# Mutations in a minibinder against holo-[acyl-carrier-protein] synthase

The target was holo-[acyl-carrier-protein] synthase from Verminephrobacter eiseniae.

Target sequence: MHIGIDIVEVPRIAKALNRGDKGFLNAVYTAGEAAHIEQAHAGDVRAAGIWAAKEAVVKAFGVGFSEGVTFRDVEVRYTATGQPQAVLSGKLASLAVDRSLQVLSISISHTENYAAATALVGPVSAEVRPV

Starting minibinder sequence: MSSKKKLKMKLIKVTENEIIVNVNGTKIEVESSGPINREVLLLAARQIFKVFGSEDDVDEVAEKLLKLVDEEKKKEKKKQ

All structures and binding effects described here are model predictions, and experiments might show something different.

## Step 1: K27F

The binder mutation K27F was predicted to leave binding about the same and was not kept. K27, on strand 3, only grazed target I3, and phenylalanine made no lasting contact, so its ring apparently had no target surface to cover.

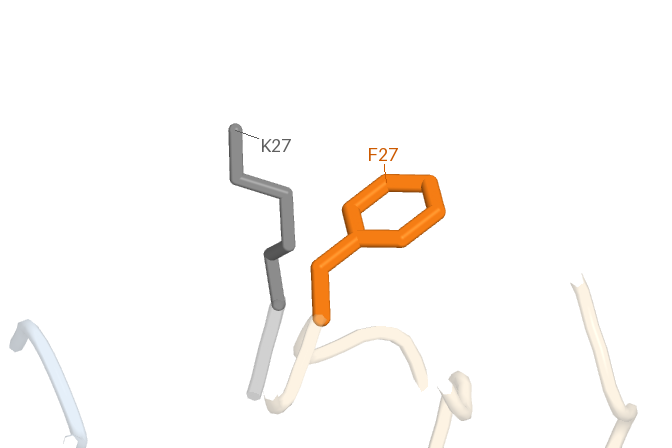
K27F, with no target residue near enough to draw; close-ups show old side chains in gray, new ones in orange and target residues in blue. In every panel, a dashed line is a polar contact in that particular model; the text follows the consensus of the predictions, so the two can differ.

## Step 2: E31G

E31G was predicted to stabilize the complex greatly, and the mutant became the best design so far. On strand 3, E31 had formed a salt bridge with target K59 but also lay near the negatively charged target D6. Glycine gave up both interactions while preserving the backbone hydrogen bonds to target I5 and I7. Relief of repulsion or crowding probably outweighed the lost salt bridge. Elsewhere, binder E39 gained a hydrogen bond to target Y114, and binder L43 lost contact with target T111.

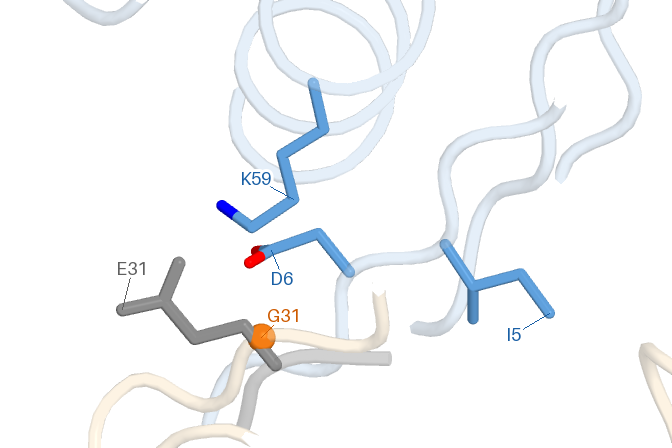
E31G beside target I5, D6 and K59.

## Step 3: S33D

S33D made no appreciable difference to predicted binding and was dropped. The loop residue S33 hydrogen-bonded to target I7, E9 and R12 and rested against V8. Aspartate retained these contacts and added a salt bridge to R12, but brought its charge close to E9. Attraction and repulsion may have cancelled.

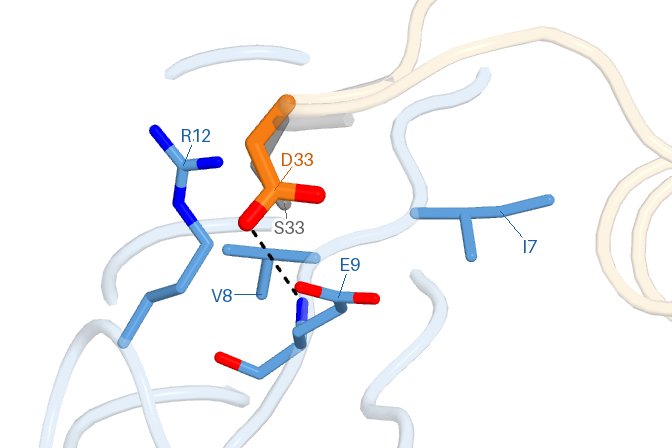
S33D among target I7, V8, E9 and R12.

## Step 4: E29S

With E29S, the binder was expected to be neither stronger nor weaker, so glutamate stayed. Both residues made the backbone hydrogen bond from strand 3 to target I5, and serine also touched target K59. The main chain seemed to matter more here than the charge.

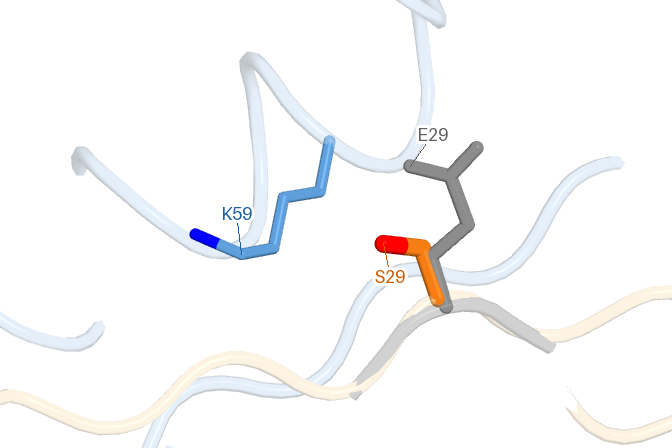
E29S next to target K59.

## Step 5: I28F

I28F brought a large predicted loss and was rejected. Phenylalanine lay against target I3 and I5, as isoleucine had, but binder F52 lost its contact with I3, while binder E29 gained a backbone hydrogen bond to that residue. The bulkier ring may have disturbed the fit between strand 3 and the binder's own helix.

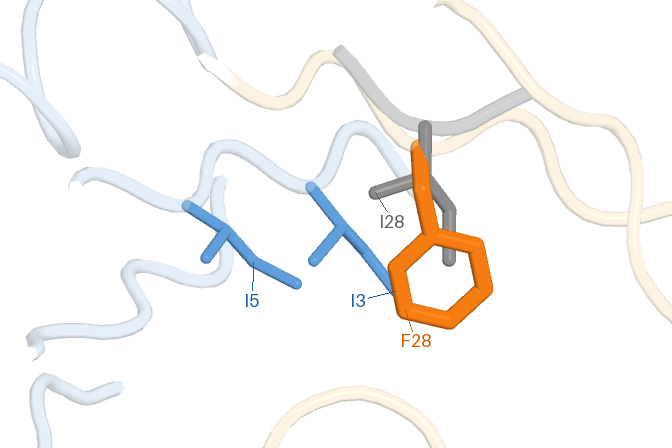
I28F with target I3 and I5.

## Step 6: K27E, L42K and L43I

Together, K27E, L42K and L43I were predicted to strengthen binding, and all were carried forward into the new best design so far. Position 27 still only brushed target I3, and position 42, on helix 1, remained out of steady contact. I43, on the same helix, met target I7 and Y114 as leucine had, while binder E39 lost its hydrogen bond to Y114. These contacts did not explain the gain, and no single mutation could be credited.

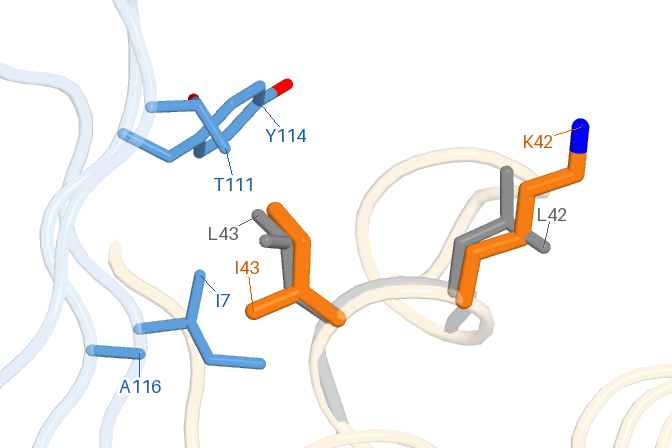
L43I and L42K, shown with target I7, T111, Y114 and A116.

## Step 7: V51M

The V51M mutant was expected to be a weaker binder and was discarded. V51, on helix 1, lightly touched target I3, T118 and L120, whereas methionine settled against T118 alone. Binder S33 also lost its backbone hydrogen bond to target R12. The longer side chain may have fitted this edge of the interface less well.

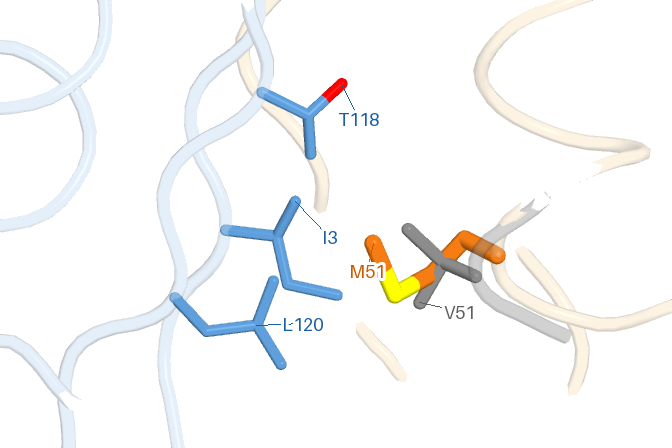
V51M near target I3, T118 and L120.

## Step 8: G31P, I43V and Q47A

Combining G31P, I43V and Q47A was predicted to destabilize the complex severely, and none was retained. Proline, which lacks an amide hydrogen, lost the backbone bonds from position 31 to target I5 and I7, and those from binder E29 and S33 to the same residues also disappeared.

On helix 1, alanine replaced Q47's side-chain hydrogen bonds to target S109 and T118 with backbone bonds to S107 and T118. V43 touched more of the target, including H110 and T111. The helix seemed to have moved closer as the strand pairing broke, although the separate effects were unresolved.

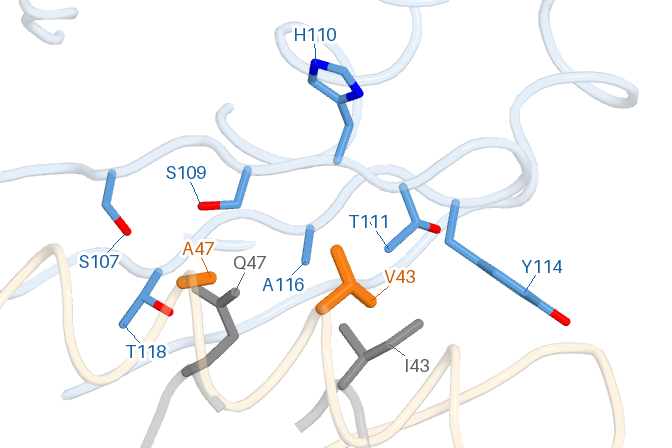
I43V and Q47A with target residues including S107, S109, T111, Y114 and T118.

## Step 9: S33T, Q47L and I48L

The design carrying S33T, Q47L and I48L was predicted to bind worse and was set aside. Threonine reproduced serine's contacts, and L48, on helix 1, met target I5 more fully than isoleucine had, though binder T26 lost contact with target I3. L47 still touched I5 but gave up target A116 and the hydrogen bonds to S109 and T118. Leaving these hydroxyl groups without their glutamine partner was a plausible, though not isolated, cause.

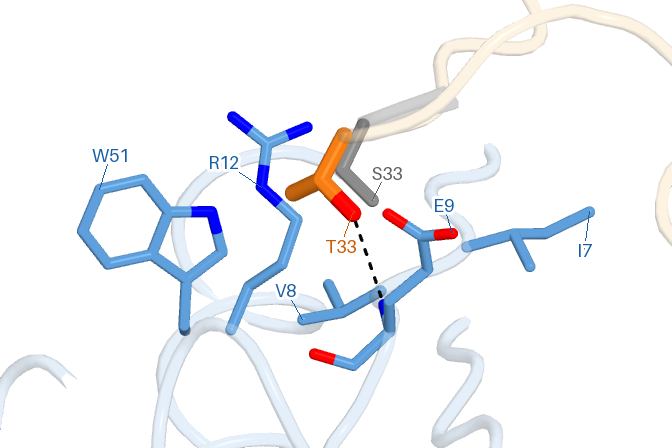
S33T with target I7, V8, E9, R12 and W51.

## Step 10: S32T, E39Y and I48L

A predicted loss followed from S32T, E39Y and I48L, which were not adopted. Like serine, T32 on strand 3 only skimmed target D6 and I7. Y39, on helix 1, kept the contact with target Y114 and added a hydrogen bond to T111, while L48 again leaned on target I5. The contacts offered no clear reason for the decline.

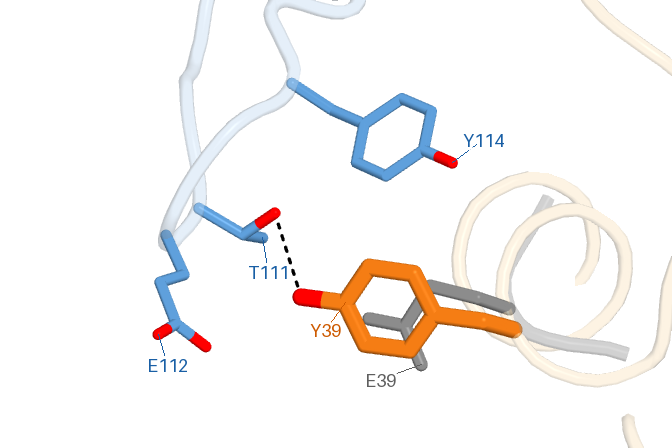
E39Y beside target T111, E112 and Y114.

## Step 11: G31E, I43L and Q47L

G31E, I43L and Q47L were jointly predicted to weaken binding sharply and were rejected. The binder could not be placed reliably on the target, so its new contacts were unknown. The mutations restored the glutamate that had lain near target D6, returned position 43 to leucine and removed the glutamine that had bonded to target S109 and T118. The result was consistent with steps 2 and 9 but did not apportion the loss.

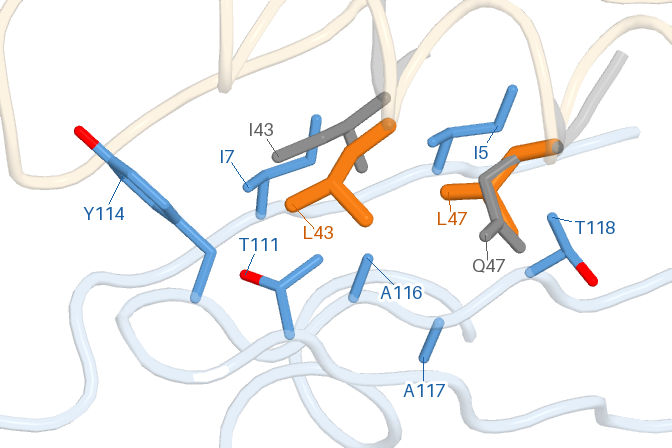
Q47L and I43L with target residues including I5, I7, Y114, A116 and T118.

## Step 12: E29W, S33Y and A44M

With E29W, S33Y and A44M, the design was expected to be a much weaker binder, and it went no further. W29 reached beyond target K59 to G62, V63 and G64, and M44, on helix 1, pressed against target I7, which alanine had only grazed. Y33 touched target R12, I13 and W51 but lacked serine's hydrogen bonds to E9 and R12. The added bulk may have been a poor exchange for those polar links.

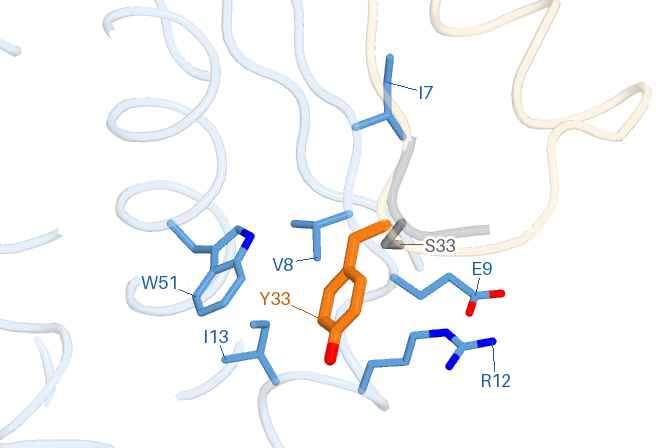
S33Y among target residues including E9, R12, I13 and W51.

## Step 13: S33D

Tried on the design from step 6, S33D again left predicted binding essentially unchanged and was not kept. Aspartate preserved serine's contacts and sat near the like charge of target E9, this time without a salt bridge to R12. Binder S32 and V40 gained contacts with target I7. Across both trials, retaining the loop's hydrogen bonds seemed more important than its charge.

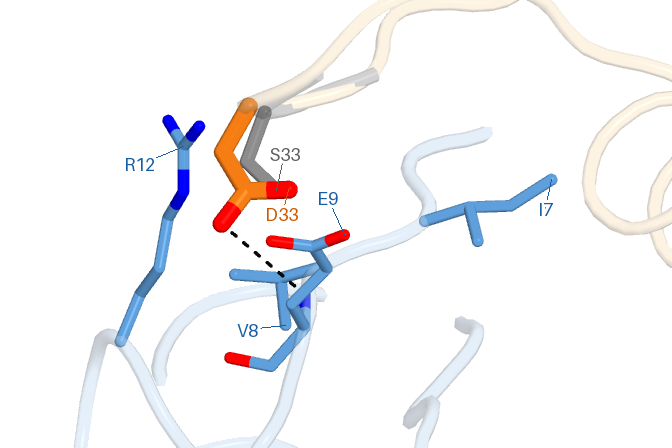
S33D alongside target I7, V8, E9 and R12.

## Step 14: S32W, E39M and I48L

S32W, E39M and I48L were predicted to destabilize the complex markedly and were discarded. W32 made fuller contact with target I7 than serine had, M39 stayed against target Y114, and L48 met target I5. However, binder S33 lost its contact with target V8 and its hydrogen bonds to E9 and R12, perhaps because the neighboring tryptophan displaced the loop.

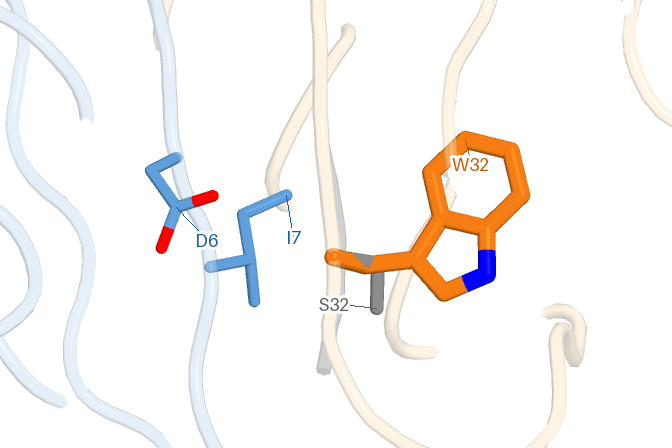
S32W next to target D6 and I7.

## Step 15: E29K, V30I and Q47V

The combination of E29K, V30I and Q47V was predicted to bind far worse and was dropped. K29 added a backbone bond to target I3 but lost contact with target K59, which carries the same charge. I30, on strand 3, covered target I5 as valine had. V47 kept I5 but lost target A116 and the hydrogen bonds to S109 and T118, again suggesting a role for glutamine, though the other mutations may have contributed.

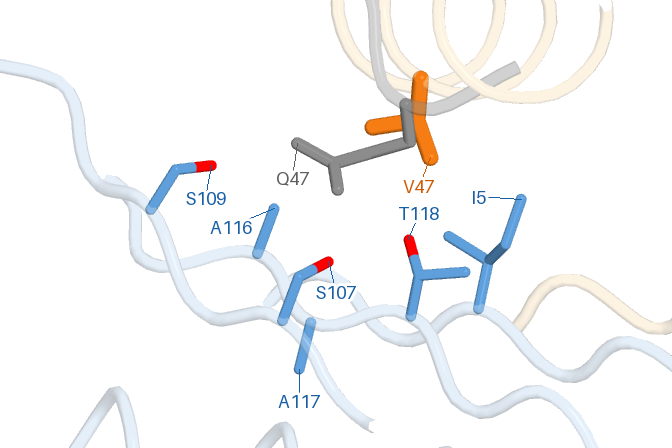
Q47V with target residues including I5, S109, A116 and T118.

## Step 16: E55M

E55M yielded neither a predicted gain nor a loss and was not adopted. Neither side chain at this loop position engaged the target consistently, which probably explained the lack of effect.

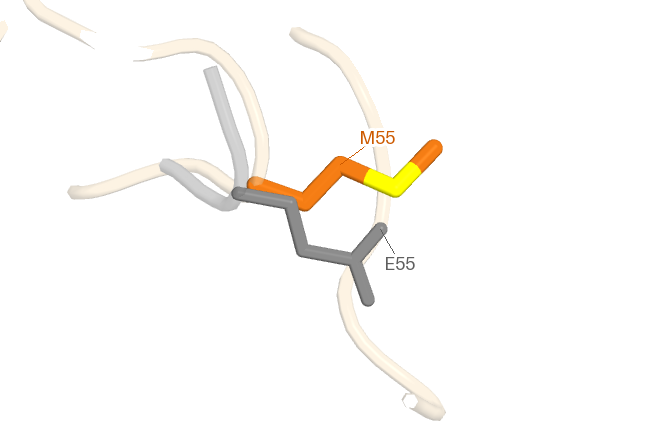
E55M, with no target residue close enough to be drawn.

## The final design

The best design overall came from step 6 and carried K27E, E31G, L42K and L43I. It was predicted to bind far better than the starting design, with a confidently modelled interface.

Final sequence: MSSKKKLKMKLIKVTENEIIVNVNGTEIEVGSSGPINREVLKIAARQIFKVFGSEDDVDEVAEKLLKLVDEEKKKEKKKQ

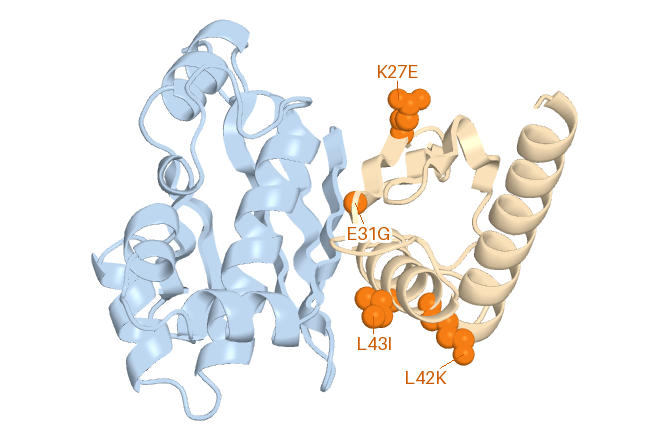
The final complex, with the target in pale blue, the binder in pale orange and side chains that differ from the start as orange spheres.

## What the predictions favored

The predictions favored a binder strand paired with the target's edge through backbone hydrogen bonds from positions 29, 31 and 33 to target I5 and I7. Glycine suited position 31, beside target D6, and a small polar residue at 33 preserved the links to target E9 and R12. Binder T26, I28, V30 and F52 covered the hydrophobic target I3 and I5, with isoleucine preferred to phenylalanine at 28.

On the helix, binder E39 and V40 lay against target Y114, and the aliphatic I43 met both I7 and Y114. Binder Q47 supplied a polar partner for target S109 and T118, joined at S109 by binder K50. Every design that replaced Q47 was predicted to bind worse, although each carried other mutations.

The predictions argued against glutamate at binder position 31, phenylalanine at 28 and methionine at 51. Less certainly, because they were tested only in combinations, they disfavored proline at 31, large aromatic residues at 32 or 33, and nonpolar residues at 47. Extra contacts brought no predicted gain when the hydrogen bonds of the strand and loop were lost.